The target is a Prevotella protein annotated as a maintenance system killer protein, and the sequence used may be a single domain of it.

Target sequence: MKQQVKSAIHLKDVQLFLDECQRKRERVWITALTSKGEIHQYDGWLVQSSHWRAGTHDFLNPVSRQIRKVRDVLIFSINGHPVYI

The binder was an antibody Fv with a heavy chain (HC) and a light chain (LC), each numbered sequentially. Residues given without a chain label are the target's.

Starting design: VH: EVQLQESGPSLVKPSQTLSLTCSVTGDSNSLWRWSWIRKFPGNKLEYMGYIISEENTYYHPSLKSRISITRDTSKNQYYLQLNSVTTEDTATYYCARYTGYYWGQGTSVTVSS VL: DIVLTQSPATLSVTPGDSVSLSCRASQSVSDFLHWYQQKSHESPRLLIKYTSELASGIPSRFSGSGSGTDFTLSINSVETEDFGMYFCQQDKKEPYTFGGGTKLEIK

This is the structural model for those sequences.
């Protein structure tokens, strides 16, 4: 799962970082599992909204304007850092 | 508070490699996107590229064949290499944390014989 | 590449004047347009993010408006510390680009 031990990020820190990215409108690069079980890369997407009760974030592609909901626990990496729980 | 400081040579000869270091202090250092921007004489700004991770970098197309942006997260340092420089690479070089809230002071680089 | 064209190239004003600086994009950048100020021998300073959001610590005499391809930075009652260069920058699409700048100078 992780190849760079000191670069791995705990999911709680990922969630905090995504909330800050939403406030600052910073783009993120994430890899996550979709609800259909497919691996998807969200390259340079914005964080549209945060849903802490559901454990999800909505991401916006600034080019296509697509919005996708991602389950936080299914995020494998963010900005080149593996995620662990 | 996040602080950025560029360092490196102020004079480089044509055909050599320009190597610059961005040293970062503060608490948001490994997750953010880190950029290099340069300002030419005449006040033209060029976004040179950014680094997210070792496997995920972006370079301006005009620089792609001779630029490298790398990092050492243990030292909280970000590096610019620009190969085969010419006098047209004379500029002030900045590192910045994207989206531009934090910039280094800039370092002036002259390329001349 | 998305070209940002700033006008005027130079704007000569007296302190107390109100001014507007234009940035026109060659294609829509939605609201992904930012404004920077750069004074001589200083680093760029973020003024406005995302068209109209005032950056932290920036005086309220600065404001931004527009959308799509046409954007305006407004300075209400210019102060002496406002003289310098102003750049727009888009990050809708790579390569990210800057406008050519507007010089705000005293006259």
């Amino acid at each position: 799962m992780k190849q760079q031990v000191k670069s791995a990020i705990h999911l709680k820190d990922v969630q905090l970082f995504l909330d800050e990215c939403q406030r600052k409108r910073e783009r993120v690069w994430i890899t996550a599992l979709t609800s259909k079980g497919e691996i998807h890369q969200y390259d340079g997407w914005l964080v549209q909204s945060s849903h802490w009760r559901a454990g999800t974030h909505d991401f916006l592609n600034p080019v296509s304007r697509q919005i996708r909901k991602v389950r936080d626990v299914l995020i494998f990496s963010i900005n080149g850092h593996p995620v662990y729980i | 508070e996040v602080q950025l400081q560029e360092s490196g040579p102020s004079l480089v000869k044509p055909s050599q490699t320009l190597s610059l270091t961005c040293s970062v202090t503060g608490d948001s250092n490994s997750l953010w996107r880190w950029s290099w921007i340069r300002k030419f004489p005449g006040n033209k700004l060029e976004y040179m590229g950014y680094i997210i991770s070792e496997e995920n970098t972006y370079y301006h197309p005009s620089l792609k064949s001779r630029i490298s942006i790398t990092r050492d997260t243990s030292k909280n340092q970000y590096y610019l290499q620009l190969n085969s420089v010419t006098t047209e690479d004379t500029a002030t070089y900045y590192c910045a944390r994207y989206t531009g809230y934090y910039w280094g002071q800039g370092t002036s680089v002259t390329v001349s014989s | 590449d998305i070209v940002l064209t700033q006008s005027p190239a130079t704007l000569s004003v007296t302190p107390g004047d109100s001014v507007s600086l234009s940035c026109r994009a060659s294609q829509s950048v939605s609201d992904f347009l930012h404004w920077y100020q750069q004074k001589s021998h200083e680093s760029p300073r973020l003024l406005i993010k995302y068209t109209s959001e005032l950056a932290s610590g920036i005086p309220s005499r600065f404001s931004g408006s527009g959308s799509g391809t046409d954007f305006t930075l407004s300075i209400n009652s210019v102060e002496t510390e406002d003289f310098g260069m102003y750049f727009c920058q888009q990050d809708k699409k790579e390569p990210y680009t800057f406008g050519g700048g507007t010089k705000l100078e005293i006259k």

The site spanned helical residues F17, E20 and K24, a charged loop of R25, E26 and R27, and strand and loop residues including W29, L46, P62, N79 and H81. At the start, the HC lay against F17, E26, W29 and N79, while the LC met R25, R27, L46 and P62. Structures and binding changes alike were computed, not measured, and reflect a model's assessment of each variant's interface.

## Step 1: HC R33K

HC R33K, in CDR-H1, sent computed binding sharply down. The arginine had packed against W29 despite lying near the like-charged R27, and with lysine no reliable complex was predicted. Since both are positive, the flat guanidinium group, which suits an aromatic face, was probably what mattered.

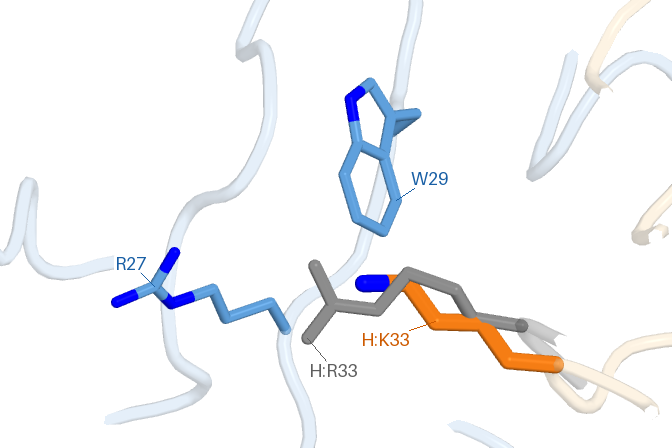
HC R33K with target R27 and W29; in all close-ups the old side chain is gray, the new one orange and the target's residues blue. These views use one predicted model apiece and draw its polar contacts as dashes; some don't hold up in repeat predictions, and the text doesn't count them.

## Step 2: LC S30D

With LC S30D, in CDR-L1, computed binding went up. The serine had only grazed R65, whereas aspartate formed a salt bridge with it. Elsewhere, HC R33 paired with E26 and LC K92 gained a backbone hydrogen bond to R27, while LC E53 lost its bridge to R25. The benefit may have come from this wider adjustment as much as from the new charge. The edit was carried forward.

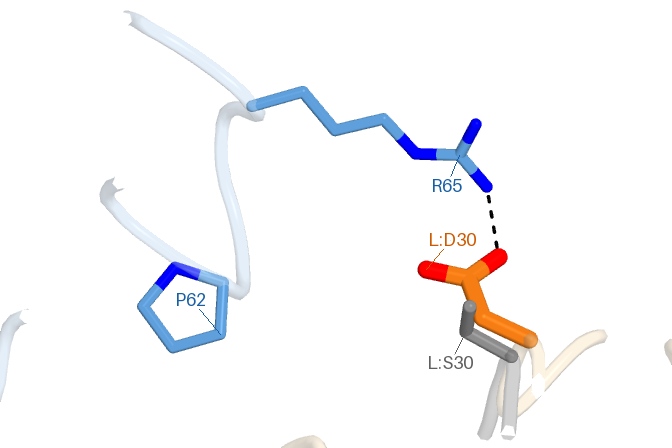
LC S30D with target P62 and R65.

## Step 3: LC K92N

LC K92N, in CDR-L3, was predicted to be damaging and was dropped. Asparagine removed a positive charge near R65, but it hardly reached R27, and the backbone hydrogen bond there disappeared. LC D91 also lost its salt bridge to R27. A short polar side chain apparently supported this loop less well.

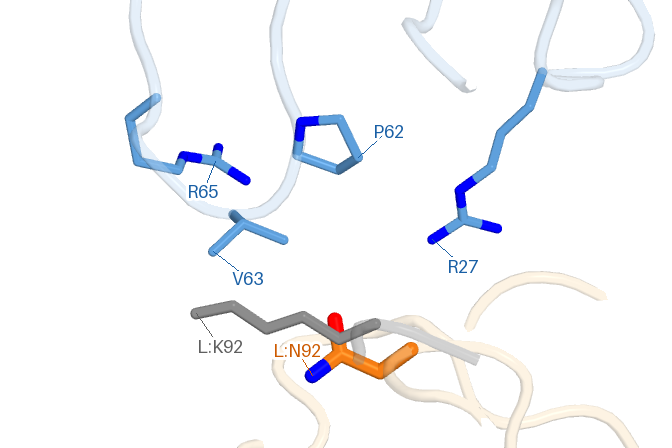
LC K92N with target R27, P62, V63 and R65.

## Step 4: HC E55W and LC D91Y

Together, HC E55W and LC D91Y lowered computed binding. In CDR-H2, the glutamate's salt bridge to K6 gave way to a tryptophan with no stable partner. In CDR-L3, tyrosine kept the backbone hydrogen bond to R27 but replaced a salt bridge with packing. New contacts from HC Y98 to W29 and LC Y96 to R27 evidently did not compensate. Either lost charge could have been responsible, and neither edit was kept.

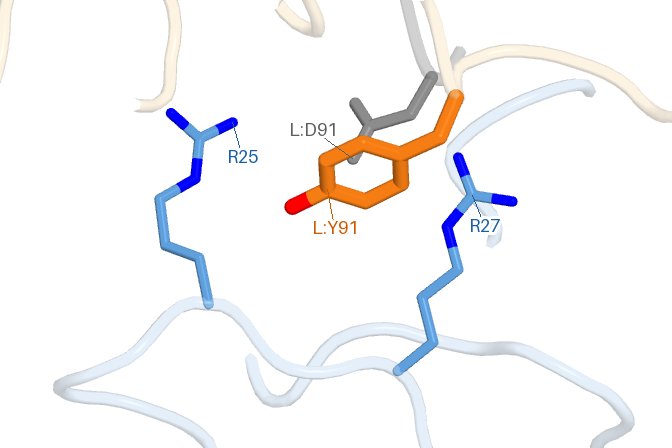
LC D91Y with target R25 and R27.

## Step 5: HC S53Y

Computed binding fell with HC S53Y, in CDR-H2. Serine had brushed N79 and G80, and tyrosine packed against both and against K6. LC E53 regained its bridge to R25, while LC K92 traded its backbone hydrogen bond to R27 for a bond to the P62 backbone. The larger ring may have shifted the whole Fv unfavorably, so serine stayed.

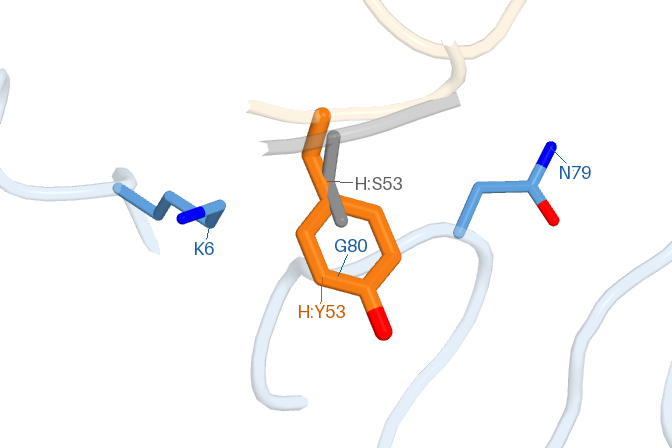
HC S53Y with target K6, N79 and G80.

## Step 6: HC E54P

HC E54P, also in CDR-H2, was predicted to be damaging. The glutamate had formed a salt bridge with K6, whereas proline made no lasting contact, and LC K92 again lost its backbone bond to R27. Both the missing charge and proline's constraint on the loop could have contributed. The edit was set aside.

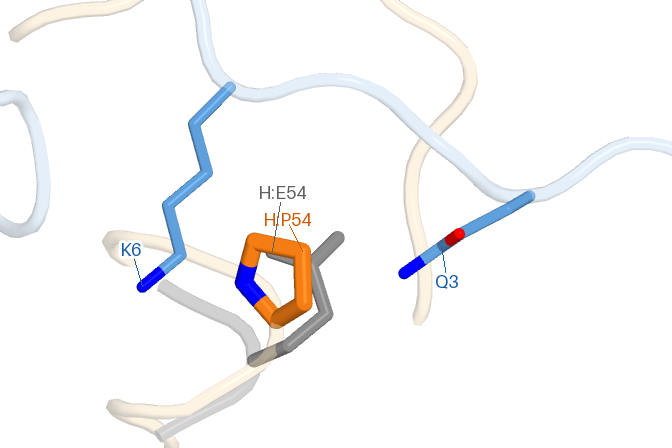
HC E54P with target Q3 and K6.

## Step 7: HC I52S

A steep drop in computed binding followed HC I52S. This CDR-H2 isoleucine had packed against W29 and N79, and the serine variant had no dependable placement on the target. A small hydroxyl side chain probably could not supply the nonpolar surface that the tryptophan required.

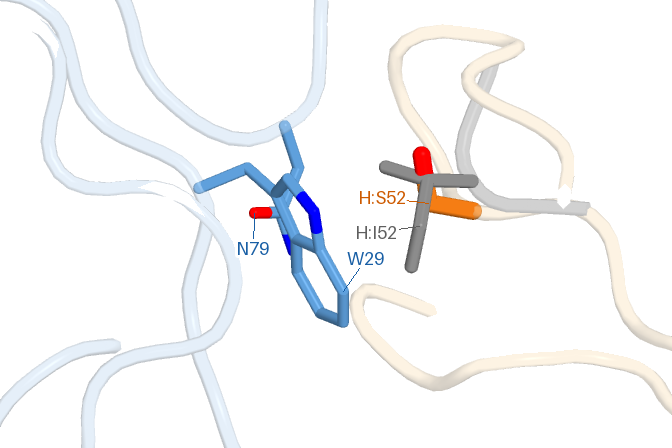
HC I52S, laid onto the earlier design's pose, with target W29 and N79.

## Step 8: HC I52N and LC Y50Q

The pair HC I52N and LC Y50Q was predicted to be severely damaging. Besides the isoleucine on W29 and N79, it removed a CDR-L2 tyrosine that had packed against R25 and hydrogen-bonded to its backbone. The model could not settle on a complex. A polar residue at HC 52 might have been enough, as in the preceding step, but the two effects could not be separated.

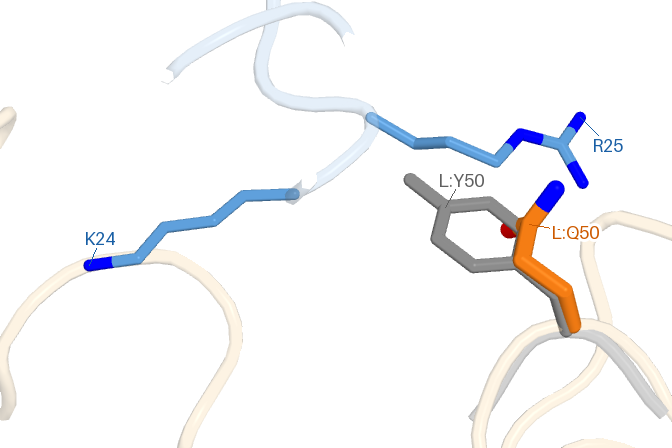
LC Y50Q, laid onto the earlier design's pose, with target K24 and R25.

## Step 9: LC Y96F

Computed binding went down with LC Y96F, in CDR-L3, and the edit was not kept. Both rings made only glancing contact with R27, but LC D91 lost its salt bridge to that arginine. The hydroxyl may have helped organize this polar cluster in that design, although the position's own contacts did not explain the loss.

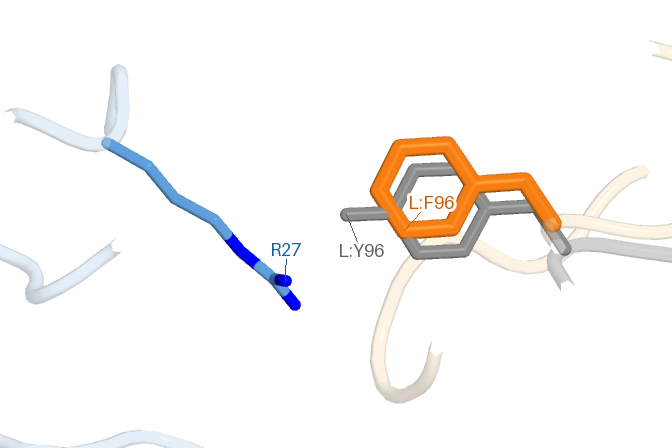
LC Y96F with target R27.

## Step 10: HC N56I

HC N56I, in CDR-H2, was predicted to be advantageous. Asparagine had packed against W29 alone, while isoleucine reached N79 as well. The framework residue HC T73 also gained a hydrogen bond to Q4. A more hydrophobic side chain plausibly covered the tryptophan better, and the edit joined LC S30D in the best design so far.

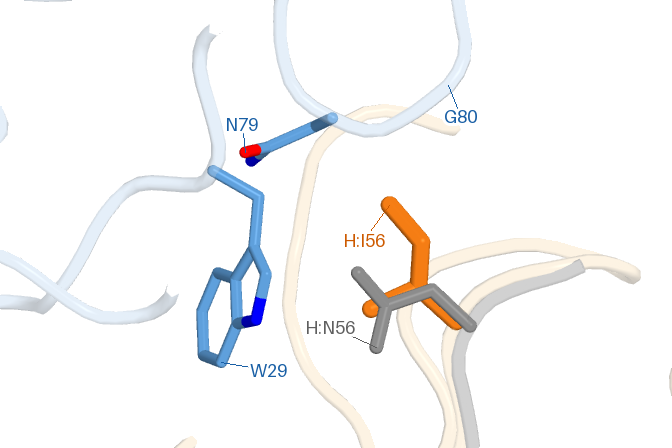
HC N56I with target W29, N79 and G80.

## Step 11: LC K92L

LC K92L raised computed binding and was retained. Leucine preserved the backbone hydrogen bond to R27, removed the like charge near R65 and packed against P62. Across the interface, HC W32 and HC T99 gained contact with E26 as HC Y98 withdrew from K24 and E26. Asparagine had also removed the charge, so the advantage more likely lay in nonpolar bulk that fitted the proline while supporting the loop.

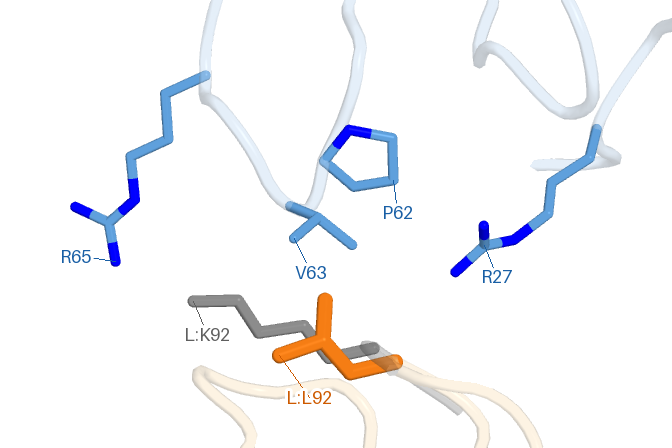
LC K92L with target R27, P62, V63 and R65.

## Step 12: HC I52V and HC Y98R

Computed binding rose when HC I52V and HC Y98R were made together. Valine, branched and nonpolar like isoleucine, kept the packing on W29 and N79. In CDR-H3, the tyrosine had scarcely met E26, whereas arginine packed against it, formed a salt bridge with it and hydrogen-bonded to the K24 backbone. HC T99 gave up its own contacts with E26. The new contacts pointed toward the arginine, but neither edit was tested alone. Both were carried forward.

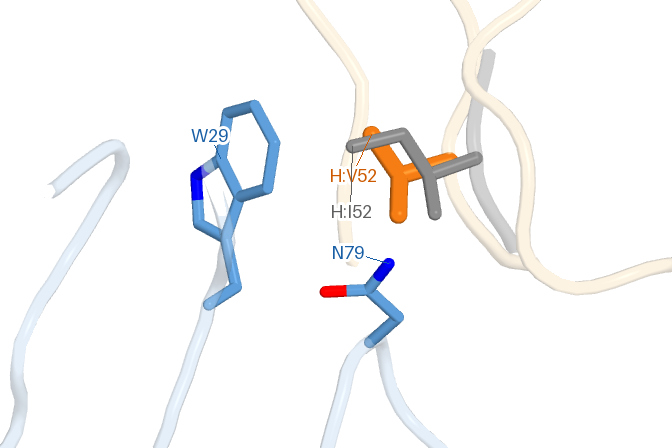
HC I52V with target W29 and N79.

## Step 13: LC D30S

The reversion LC D30S left computed binding essentially unchanged. The salt bridge to R65 vanished, and serine found no steady partner. That bridge seemed dispensable by now, perhaps because later edits had secured the interface elsewhere. The best design so far kept its aspartate.

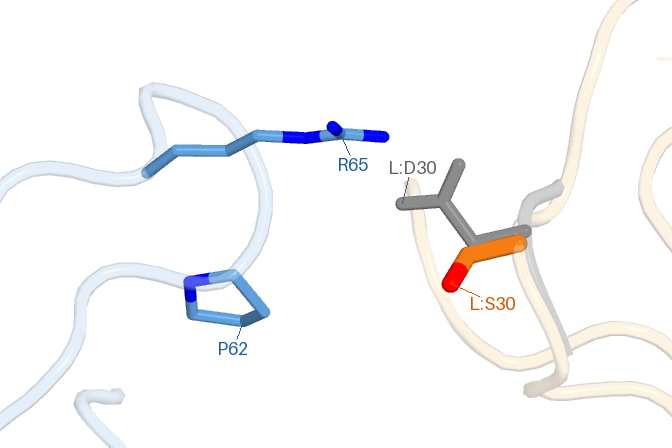
LC D30S with target P62 and R65.

## Step 14: LC Y96F

Made again on the best design so far, LC Y96F was predicted to be tolerated, though it was not adopted. A faint contact with R27 was lost, and nothing else changed appreciably. The contrast with step 9 suggested that the hydroxyl's value depended on the surrounding residues.

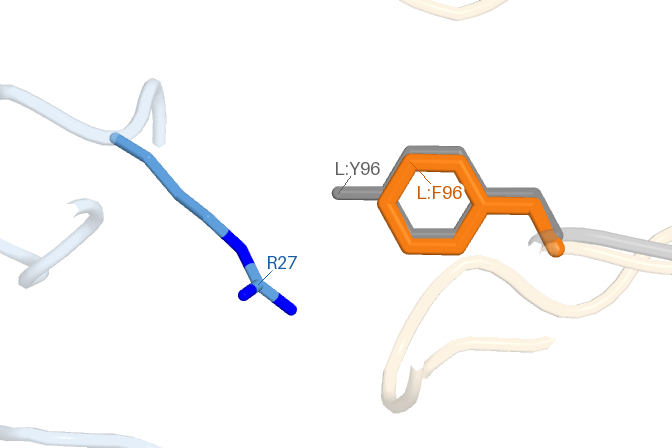
LC Y96F with target R27.

## Step 15: HC I56Y

HC I56Y made no clear difference to computed binding. Tyrosine kept the packing on W29 and N79, extended it to G80 and hydrogen-bonded to Q41. Covering W29 and N79 appeared to be sufficient, with nothing gained from further reach, and isoleucine remained.

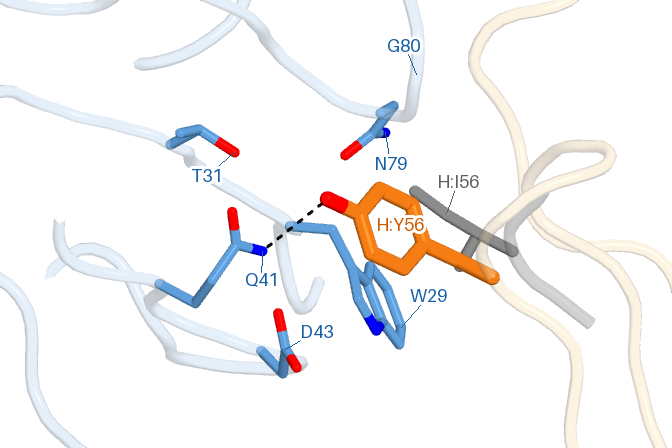
HC I56Y with target W29, T31, Q41, D43, N79 and G80.

## Step 16: LC Y50R

Computed binding held level with LC Y50R. Arginine still packed against R25, but its hydrogen bond went to the backbone of K24 instead of R25, and LC F32 gained packing on R25. These contacts may have offset the cost of bringing two positive charges together. Tyrosine was kept.

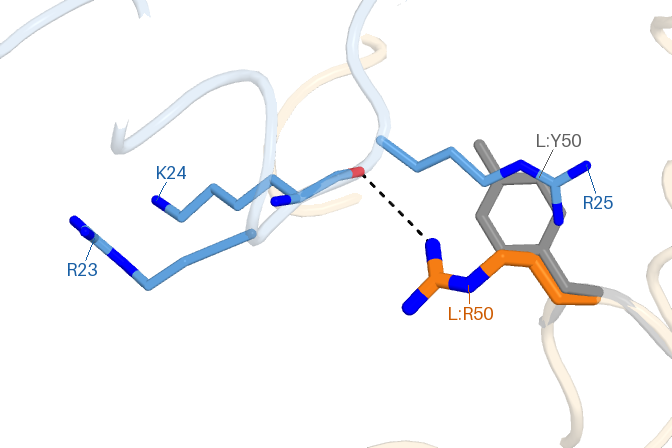
LC Y50R with target R23, K24 and R25.

## Step 17: LC Y96N

LC Y96N was predicted to be tolerated, without any gain. Tyrosine had only skimmed R27, and asparagine had no persistent contact. Even the ring seemed unnecessary in this background, and the edit was not taken up.

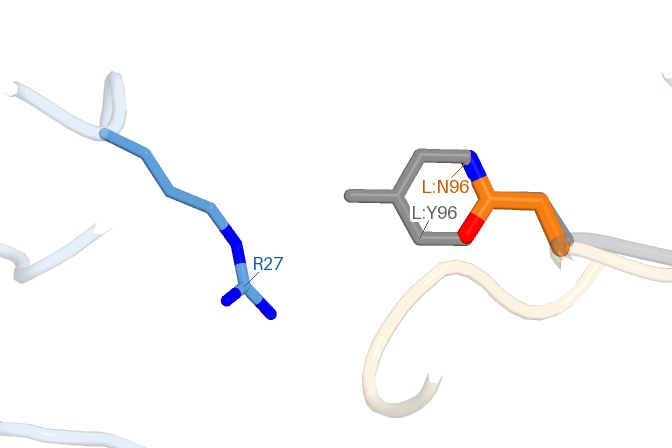
LC Y96N with target R27.

## The final design and what the target wants

The best design overall came from step 12 and carried HC I52V, HC N56I, HC Y98R, LC S30D and LC K92L. Its computed binding was far above that of the start, and its interface was predicted with confidence.

Final design: VH: EVQLQESGPSLVKPSQTLSLTCSVTGDSNSLWRWSWIRKFPGNKLEYMGYIVSEEITYYHPSLKSRISITRDTSKNQYYLQLNSVTTEDTATYYCARRTGYYWGQGTSVTVSS VL: DIVLTQSPATLSVTPGDSVSLSCRASQSVDDFLHWYQQKSHESPRLLIKYTSELASGIPSRFSGSGSGTDFTLSINSVETEDFGMYFCQQDLKEPYTFGGGTKLEIK

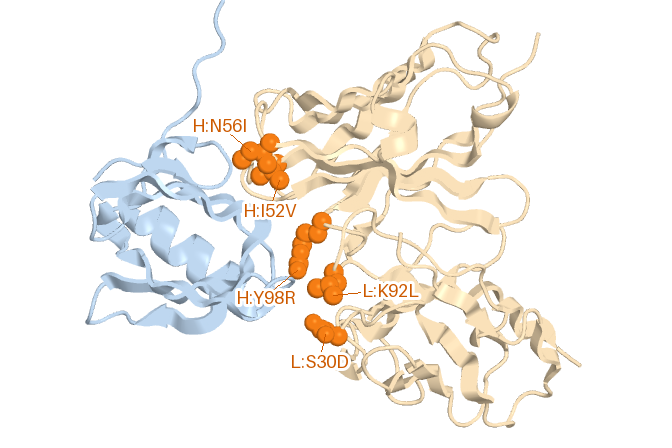
The whole final complex, with the target pale blue, the binder pale orange and the side chains that differ from the start as orange spheres.

The predictions favored close cover of W29: arginine at HC 33, a branched nonpolar residue at HC 52, and isoleucine or tyrosine at HC 56. HC Y50 also packed there, while HC L31 and HC W32 covered F17 and its neighbors, though these were never varied.

Along the charged loop, the favored design placed HC R33 and HC R98 against E26, LC D31 and a broad, flat side chain at LC 50 against R25, and backbone hydrogen bonds from LC 91 and LC 92 on R27. Leucine at LC 92 suited P62, and the acidic tip of CDR-H2 complemented K6. LC 30 and LC 96 became permissive in the final background.

The predictions argued most strongly against lysine at HC 33 and small polar residues at HC 52. They also disfavored tyrosine at HC 53, proline at HC 54, asparagine at LC 92, and replacing the acids at HC 55 and LC 91 with aromatic residues together.